# Residue replacements in a minibinder for a CENP-V/GFA domain-containing protein

The target was a CENP-V/GFA domain-containing protein.

Target sequence: MDALYTGGCLCGALRYEARGQPLYMGHCYCADCRKASGSGFIPFMAFAAADLTFSAPSRTFTCVSARGTDAVRNSCPTCASLVFGGPVGETESHTIYAGSLDDPSLFRPTMAIFVQGRPDWAMIPEGLEVFEGLPE

Starting binder: KKKKKKKKKKKKKKKSTKKERKYEKKKIRQFMKQLASIDNIPIKIYLADQFIEDNDLDDEDELALSYLLYKLKKKAKQ

Backbone model:
Amino acid sequence: MDALYTGGCLCGALRYEARGQPLYMGHCYCADCRKASGSGFIPFMAFAAADLTFSAPSRTFTCVSARGTDAVRNSCPTCASLVFGGPVGETESHTIYAGSLDDPSLFRPTMAIFVQGRPDWAMIPEGLEVFEGLPE
Amino acid sequence: KKKKKKKKKKKKKKKSTKKERKYEKKKIRQFMKQLASIDNIPIKIYLADQFIEDNDLDDEDELALSYLLYKLKKKAKQ
């Protein structure tokens, strides 16, 4: 396996290539991630922004996190698929949402964050380091 | 000390412009390079803690530095 991660939205209009190893992989259970995805959590892979290329502009939505940070979520302007976090050109890393992967077997999470907001039905896989909020 | 930081935090609570966010992106990149050149783990931890406290990070960068700090602290306990 080379260090190439490819993926994109449902319709194919918004795609990415990540060249290099991810910085970390995990599940985020916070309420904003639940509402933004419609799932119990967002599975994410972080990459340095310099390792990423995107095929097209995204549609962005910005909200303020519980910690007071701006949280930018990027979706496909055609099919609305939620694909990655962070404002392009304005952050040093991006979280790619792992459901967007062409090869989902490349996703190997090691941590669960913000589990304090986890509903009972949103399970945590065995073997993950568990954090109530950010890693600490 | 804390009063002065609270005044600066009030100004930092305002979200920066695109120009200011691009400047902060460059600061983070340079900080990460500086940190990589340091071998002393306790010094790395101190500097990362101070950087997180002193800067207005977006959500993505806050997660990245928080994870780095956690891994450094874990390594220091070994």

All structures and binding effects here came from model predictions, and experiments might show otherwise.

## Glutamate in place of Lys15, arginine in place of Tyr70

In the starting binder, loop residue Lys15 formed a salt bridge with target Asp70. Tyr70, on helix 3, hydrogen-bonded to target Glu129 and lay against Phe131, Pro135 and Glu136. The mutant ranked far lower and was dropped. It could not be placed reliably on the target, so neither the charge reversal nor the lost ring could be singled out.

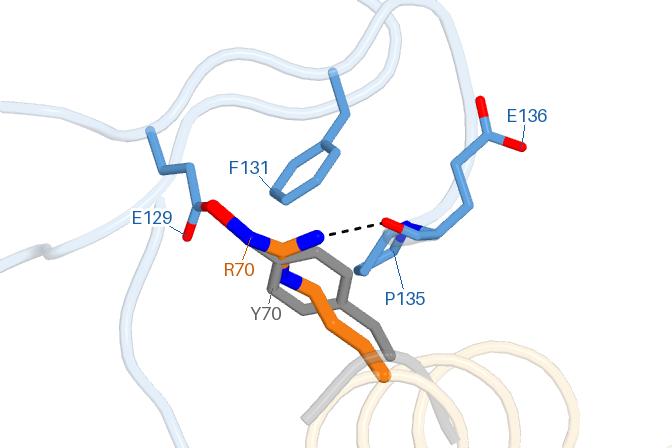
Arginine (orange) in place of Tyr70 (gray), with target Glu129, Phe131, Pro135 and Glu136 (blue). Each close-up shows one of several predicted models, with close polar atoms joined by dashes; the discussion ignores those that don't recur across predictions.

## Histidine in place of Asp59

Binder Asp59, at the start of helix 3, made a salt bridge to target Arg67 and a hydrogen bond to Thr69. Predicted binding was essentially unchanged, and the parent was kept. Histidine lost both interactions but retained the backbone hydrogen bond with target Asp70 and the contact with Ala71, suggesting that the main chain mattered more here than the charge.

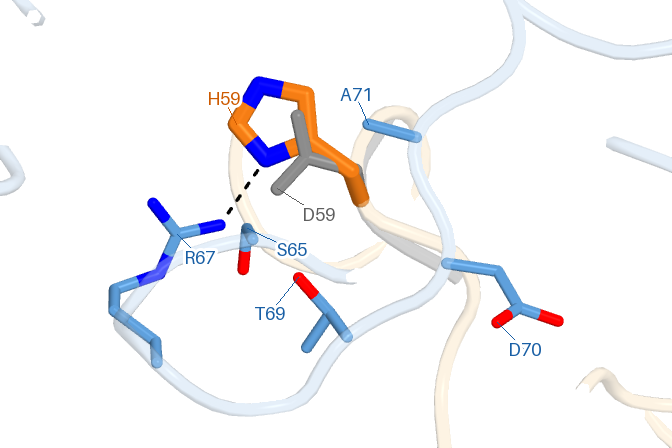
Histidine in place of Asp59, with target Arg67, Thr69, Asp70 and Ala71.

## Aspartate in place of Glu60, methionine in place of Leu63

On helix 3, Glu60 rested against target Gly85 and Gly86 and hydrogen-bonded to Thr95, while Leu63 touched target Tyr24, Phe44, Ile113, Leu134 and Pro135. The pair was predicted to strengthen binding, and this mutant became the parent.

Asp60 kept the bonds to target Thr95, added one to the Gly86 backbone and bonded to Ser93 through its own backbone. Met63 touched target Tyr24, Ile113 and Pro135, and binder Lys25 gained a salt bridge to target Glu92. The shorter acid may have fitted this polar site better, though its effect could not be separated from methionine's.

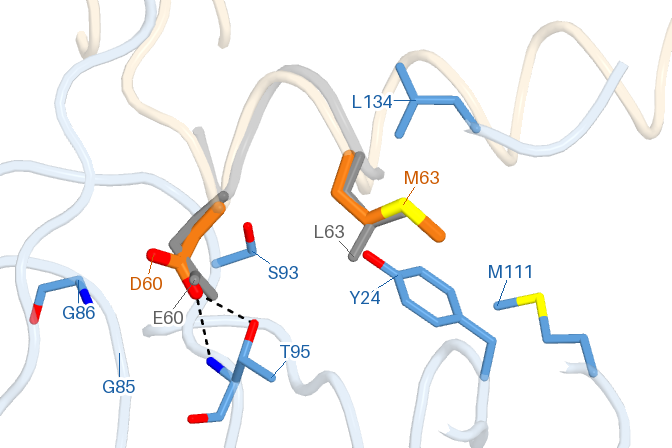
Aspartate in place of Glu60 and methionine in place of Leu63, with target Tyr24, Gly86, Ser93 and Thr95.

## Tyrosine in place of Lys6

Lys6, in the binder's lysine-rich N-terminal loop, had no lasting contact with the target. The mutant ranked about level with the parent and was not kept. Tyrosine found no partner either, although binder Lys12 now touched target Thr69.

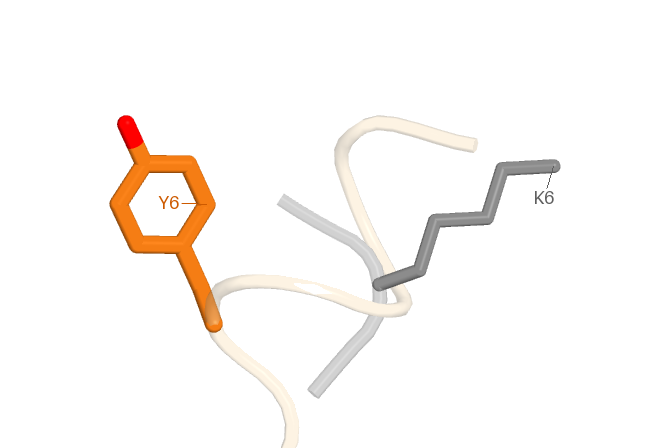
Tyrosine in place of Lys6, with the parent overlaid on the new pose and no target residue nearby.

## Glutamate in place of Lys15, glutamine in place of Asp60

The parent's Lys15 hydrogen-bonded to the backbone of target Thr62, and its Asp60 to target Gly86, Ser93 and Thr95. A large loss of affinity was expected. Glu15 made no persistent contact, and Gln60 kept the bonds to target Ser93 and Thr95 but not Gly86. Binder Ser16 also lost its backbone bond to target Asp70. Repulsion between that aspartate and Glu15 may have loosened the loop, but glutamine could also have contributed.

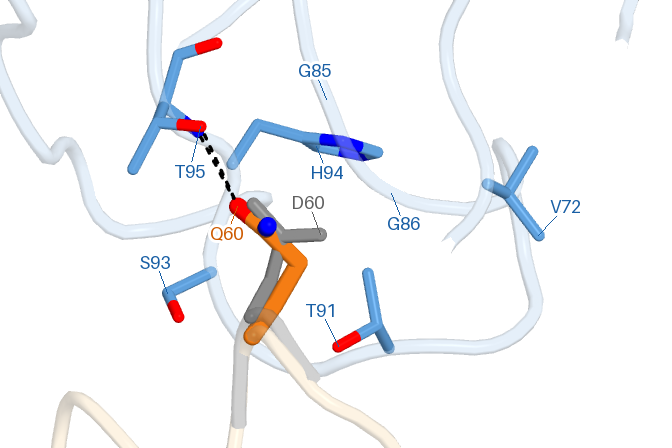
Glutamine in place of Asp60, with target Gly85, Gly86, Ser93 and Thr95.

## Methionine in place of Leu57, tyrosine in place of Asp60

Binder Leu57, in the loop before helix 3, only grazed target Thr69 and Asp70, whereas Asp60 bonded to target Gly86, Ser93 and Thr95. These replacements were predicted to weaken binding greatly. Met57 remained peripheral. Tyr60 spread across target Ala71 and Gly85 to Pro87, bonding to the Val72 backbone but no longer to Gly86 or Thr95. The ring was probably too bulky to reproduce aspartate's fit, though it was not tested alone.

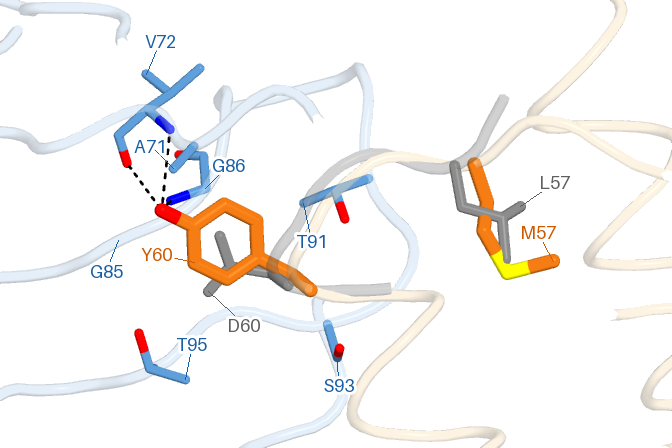
Tyrosine in place of Asp60 and methionine in place of Leu57, with target Ala71, Val72, Gly86 and Thr95.

## Glutamate in place of Lys25

Lys25, on the binder's helix 1, lay along target residues Gly89 to Glu92 and paired with the Glu92 carboxylate. This mutant ranked lower. Glutamate preserved much of the packing but put a negative charge beside target Glu92, likely turning attraction into repulsion.

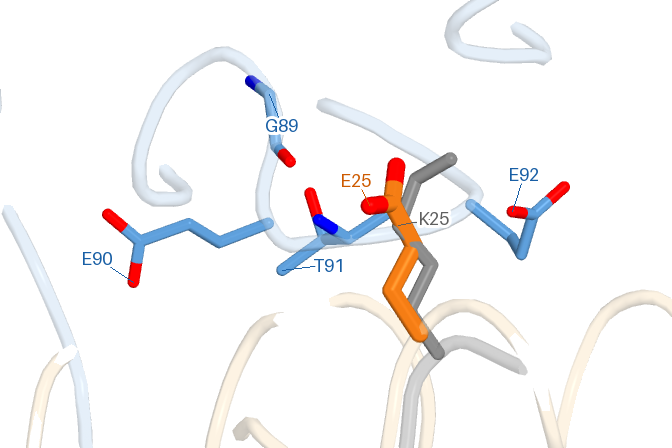
Glutamate in place of Lys25, with target Gly89, Glu90, Thr91 and Glu92.

## Asparagine in place of Ser66, phenylalanine in place of Tyr70

On helix 3, Ser66 brushed target Leu134 and Pro135, and Tyr70 combined ring packing with a hydrogen bond to target Glu129. Predicted binding weakened sharply, and no dependable arrangement of the complex emerged. Removing the tyrosine hydroxyl or crowding position 66 could have been responsible, but there were no reliable contacts to judge by.

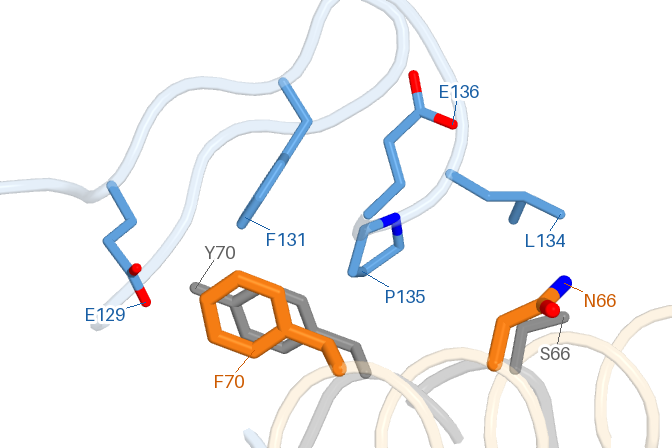
Phenylalanine in place of Tyr70 and asparagine in place of Ser66, overlaid on the parent's pose, with target Glu129, Phe131, Leu134 and Pro135.

## Methionine in place of Arg29

Arg29, on helix 1, lay against target Glu92 and formed a salt bridge with it. The replacement was expected to reduce affinity. Methionine still touched Glu92 but could not pair with its charge, which suggested that packing alone was a poor substitute beside this acidic loop.

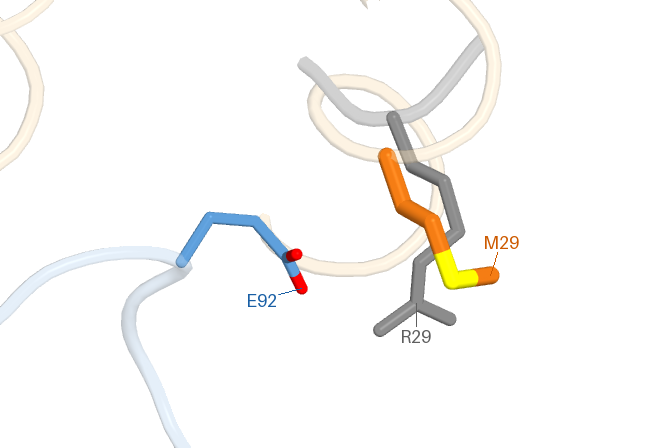
Methionine in place of Arg29, with target Glu92.

## Glutamate in place of Lys10, arginine in place of Glu62

Binder Lys10 had no stable partner on the target, while Glu62, on helix 3, paired with target Arg67 and touched Thr69. The mutant ranked below the parent. Glu10 stayed unengaged, and Arg62 kept only the Thr69 contact. The lost salt bridge was the likeliest cause, although the bridge between binder Lys25 and target Glu92 disappeared too.

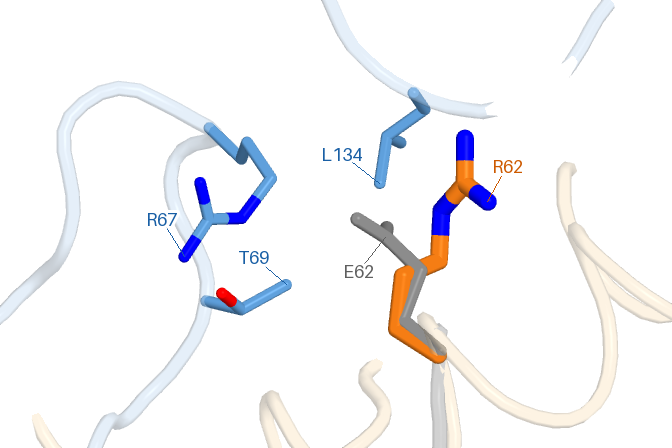
Arginine in place of Glu62, with target Arg67, Thr69 and Leu134.

## Glutamine in place of Lys10, arginine in place of Tyr67

Unlike the unengaged Lys10, the binder's Tyr67 reached from helix 3 to target Tyr24, Met111 and Pro135. Together the replacements were predicted to weaken binding severely. The mutant's position on the target was uncertain. Trading an aromatic ring for a charge on this largely nonpolar patch seemed a more plausible cause than the loop replacement.

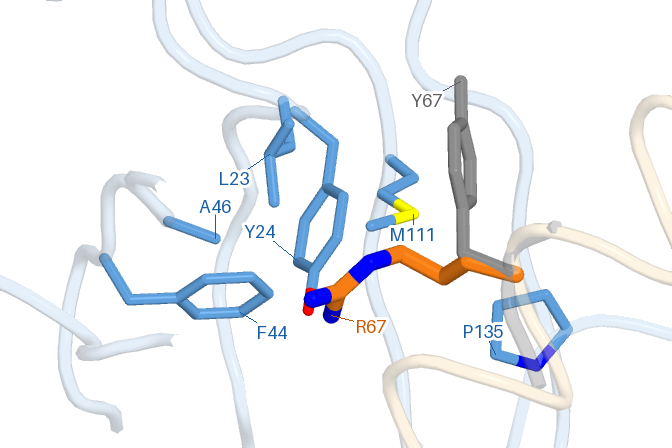
Arginine in place of Tyr67, overlaid on the parent's pose, with target Tyr24, Met111 and Pro135.

## Proline in place of Lys15

The binder's Lys15 touched target Thr62 and hydrogen-bonded to its backbone. Proline was expected to enhance affinity and was carried forward in the new parent. It gave up the hydrogen bond but settled against target Thr62 and Val64. Target Asp70 lost a hydrogen bond from binder Ser16 and gained a salt bridge from Arg21. Proline may have stiffened the loop while offering a compact nonpolar surface to the target strand.

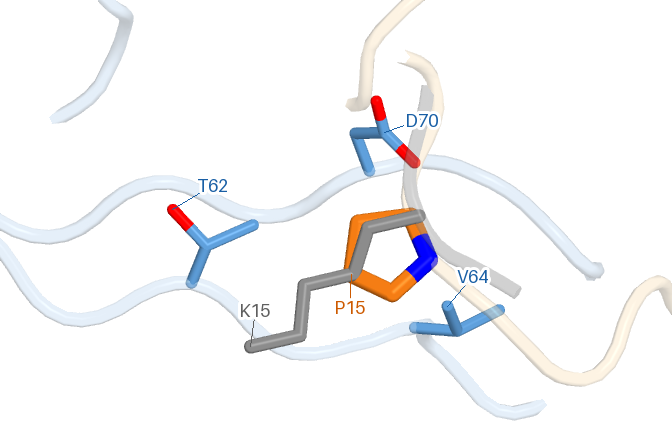
Proline in place of Lys15, with target Thr62, Val64 and Asp70.

## Alanine in place of Lys3, glutamate in place of Lys12

Binder Lys3 had no regular contact, but Lys12 now lay against target Val64, Gly68 and Thr69 and paired with Asp70. The result ranked lower. Ala3 remained free and Glu12 lost all the lysine's contacts, probably because target Asp70 repelled it.

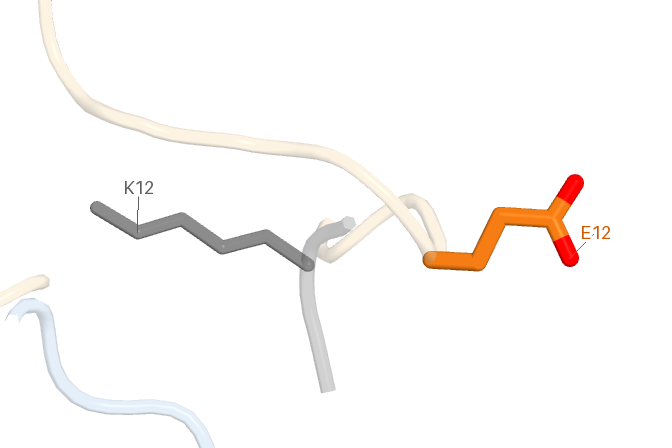
Glutamate in place of Lys12, with the parent overlaid on the new pose and no target residue close enough to draw.

## Glutamine in place of Tyr70

The binder's Tyr70 hydrogen-bonded to target Glu129 and rested on it, as well as on Phe131, Pro135 and Glu136. Glutamine was predicted to weaken binding. It preserved the hydrogen bond and most contacts, losing the packing against Glu129. The broad, rigid ring apparently supplied something that a flexible amide could not.

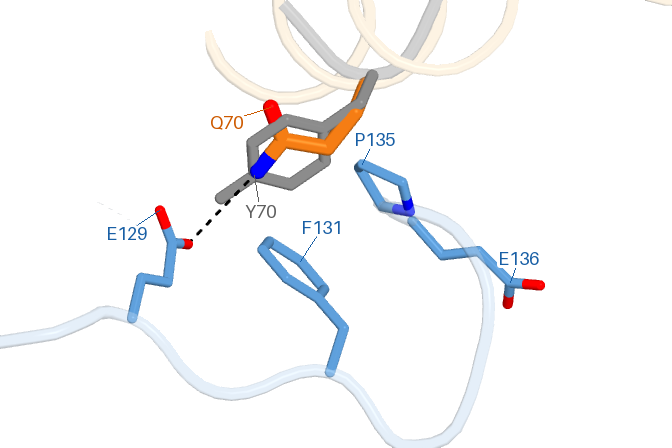
Glutamine in place of Tyr70, with target Glu129, Phe131, Pro135 and Glu136.

## Valine in place of Lys18, asparagine in place of Asp60

Lys18, on helix 1, leaned on target Glu90, and binder Asp60 touched target Gly85 while bonding to Gly86, Ser93 and Thr95. Expected affinity fell steeply. Val18 scarcely reached Glu90, Asn60 lost Gly85 and Gly86, and binder Lys12 lost its salt bridge. Since asparagine is close to aspartate in size, the carboxylate may have been needed to accept the Gly86 backbone bond, though valine could have shared the blame.

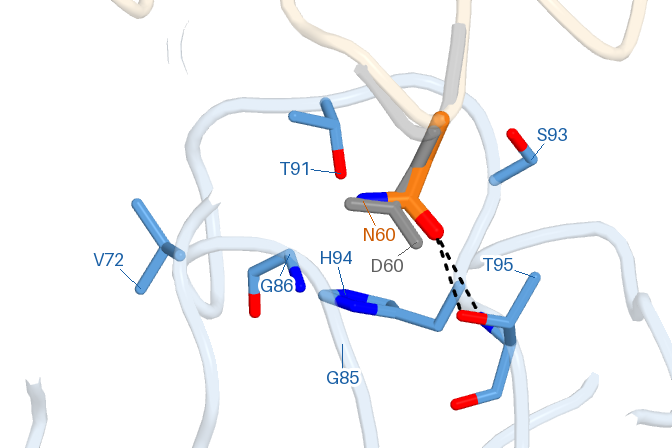
Asparagine in place of Asp60, with target Gly85, Gly86, Ser93 and Thr95.

## Histidine in place of Lys12, serine in place of Arg21

Both binder residues formed salt bridges with target Asp70, and Arg21, on helix 1, also paired with target Glu90. This mutant ranked far below the parent. His12 merely skimmed target Gly68, while Ser21 touched and hydrogen-bonded to Glu90. Neighboring binder residues lost contacts too, suggesting that the long cationic side chains had helped hold this whole segment in position.

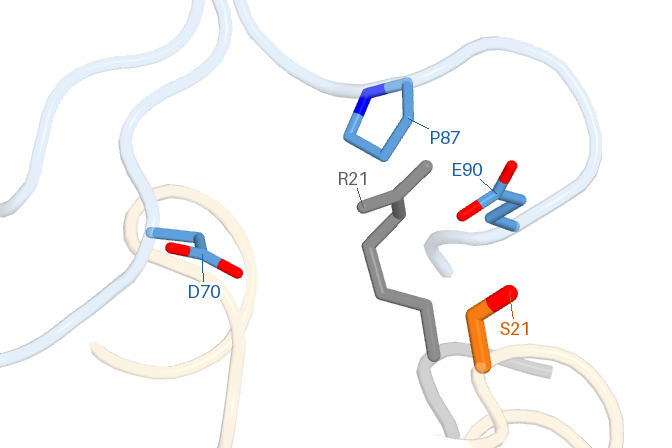
Serine in place of Arg21, with target Asp70, Pro87 and Glu90.

## Tyrosine in place of Asp61

Asp61, on helix 3, hydrogen-bonded to target Thr91 and Ser93 and to the backbone of Glu92 and Ser93. This single replacement was predicted to weaken binding greatly. Tyrosine made none of those bonds, lying against target Leu23 and Glu92 as the binder shifted and its Pro15 lost contact. The site probably required a small hydrogen-bond acceptor.

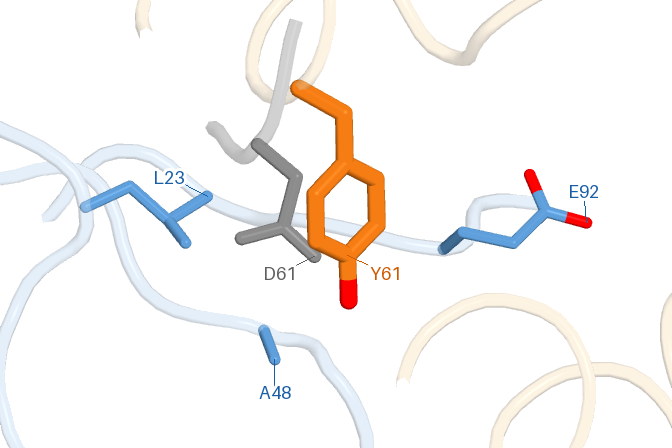
Tyrosine in place of Asp61, with the parent overlaid on the new pose beside target Leu23, Ala48 and Glu92.

## Valine in place of Ala48, threonine in place of Asp58

Binder Ala48, on helix 2, made no sustained target contact, and Asp58, just before helix 3, hydrogen-bonded to target Thr91. The mutant ranked higher and became the parent. Thr58 kept that bond and added packing against target Pro87 and Thr91, plausibly because threonine offers both a hydroxyl and a methyl group. Val48 stayed off the interface, but an effect within the binder could not be excluded.

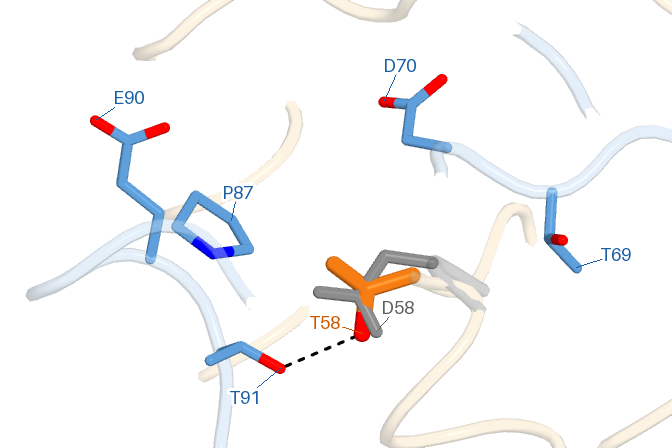
Threonine in place of Asp58, with target Pro87, Glu90 and Thr91.

## Arginine in place of Pro15, isoleucine in place of Thr58

The parent's Pro15 rested on target Thr62 and Val64, and its Thr58 touched target Pro87 and bonded to Thr91. The pair was expected to reduce affinity and was not kept. Arg15 exchanged target Val64 for Asp70, whose salt bridge with binder Lys12 disappeared. Ile58, lacking a hydroxyl, retained only Pro87. A looser loop, the missing hydrogen bond or both may have accounted for the decline.

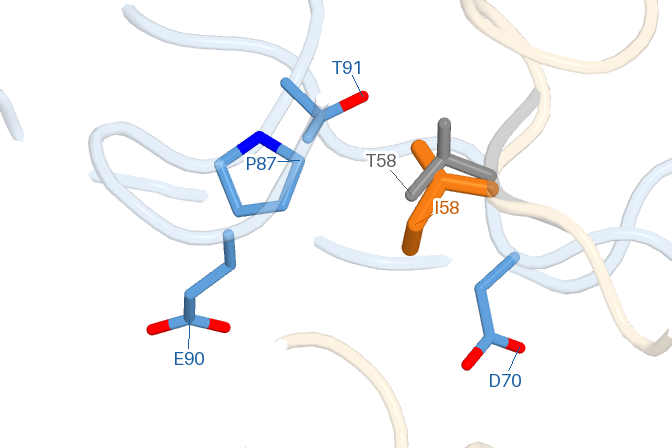
Isoleucine in place of Thr58, with target Pro87, Glu90 and Thr91.

## The combined replacements

The best design carried proline in place of Lys15, valine in place of Ala48, threonine in place of Asp58, aspartate in place of Glu60 and methionine in place of Leu63. It ranked far higher than the starting binder, and its interface was predicted with confidence.

Final binder: KKKKKKKKKKKKKKPSTKKERKYEKKKIRQFMKQLASIDNIPIKIYLVDQFIEDNDLTDDDEMALSYLLYKLKKKAKQ

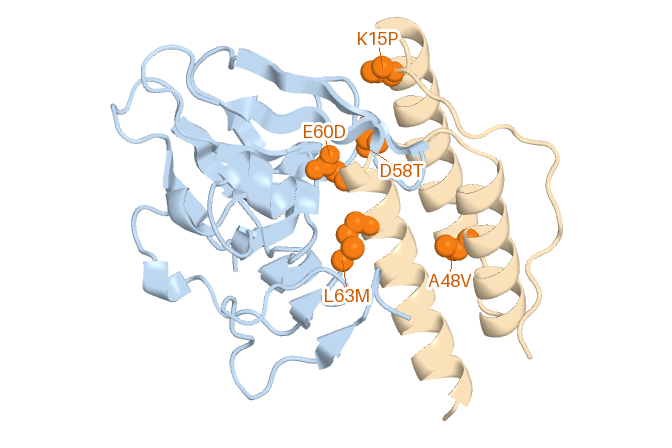
The final complex, with the target pale blue, the binder pale orange and the replaced side chains as orange spheres.

## What the predictions favored

Around the start of helix 3, the predictions favored short polar side chains: threonine at binder position 58 and aspartates at 60 and 61, bonding to target Gly86, Thr91, Ser93 and Thr95. Tyrosine at 61 ranked far lower, as did mutants with an amide or tyrosine at 60, although position 60 was never changed alone. Binder position 59 tolerated histidine, whereas 62 appeared to prefer an acid facing target Arg67.

Further along that helix, they favored methionine at 63 and tyrosines at 67 and 70, covering target Tyr24, Met111, Ile113, Phe131 and Pro135, with a hydrogen bond to Glu129. Every mutant that removed either tyrosine ranked lower.

Opposite target Asp70, Glu90 and Glu92, they favored lysine or arginine at binder positions 12, 21, 25 and 29, with proline at 15 against target Thr62 and Val64. The rankings argued against neutralizing or reversing those charges, most directly at 25 and 29, where single replacements isolated the effect.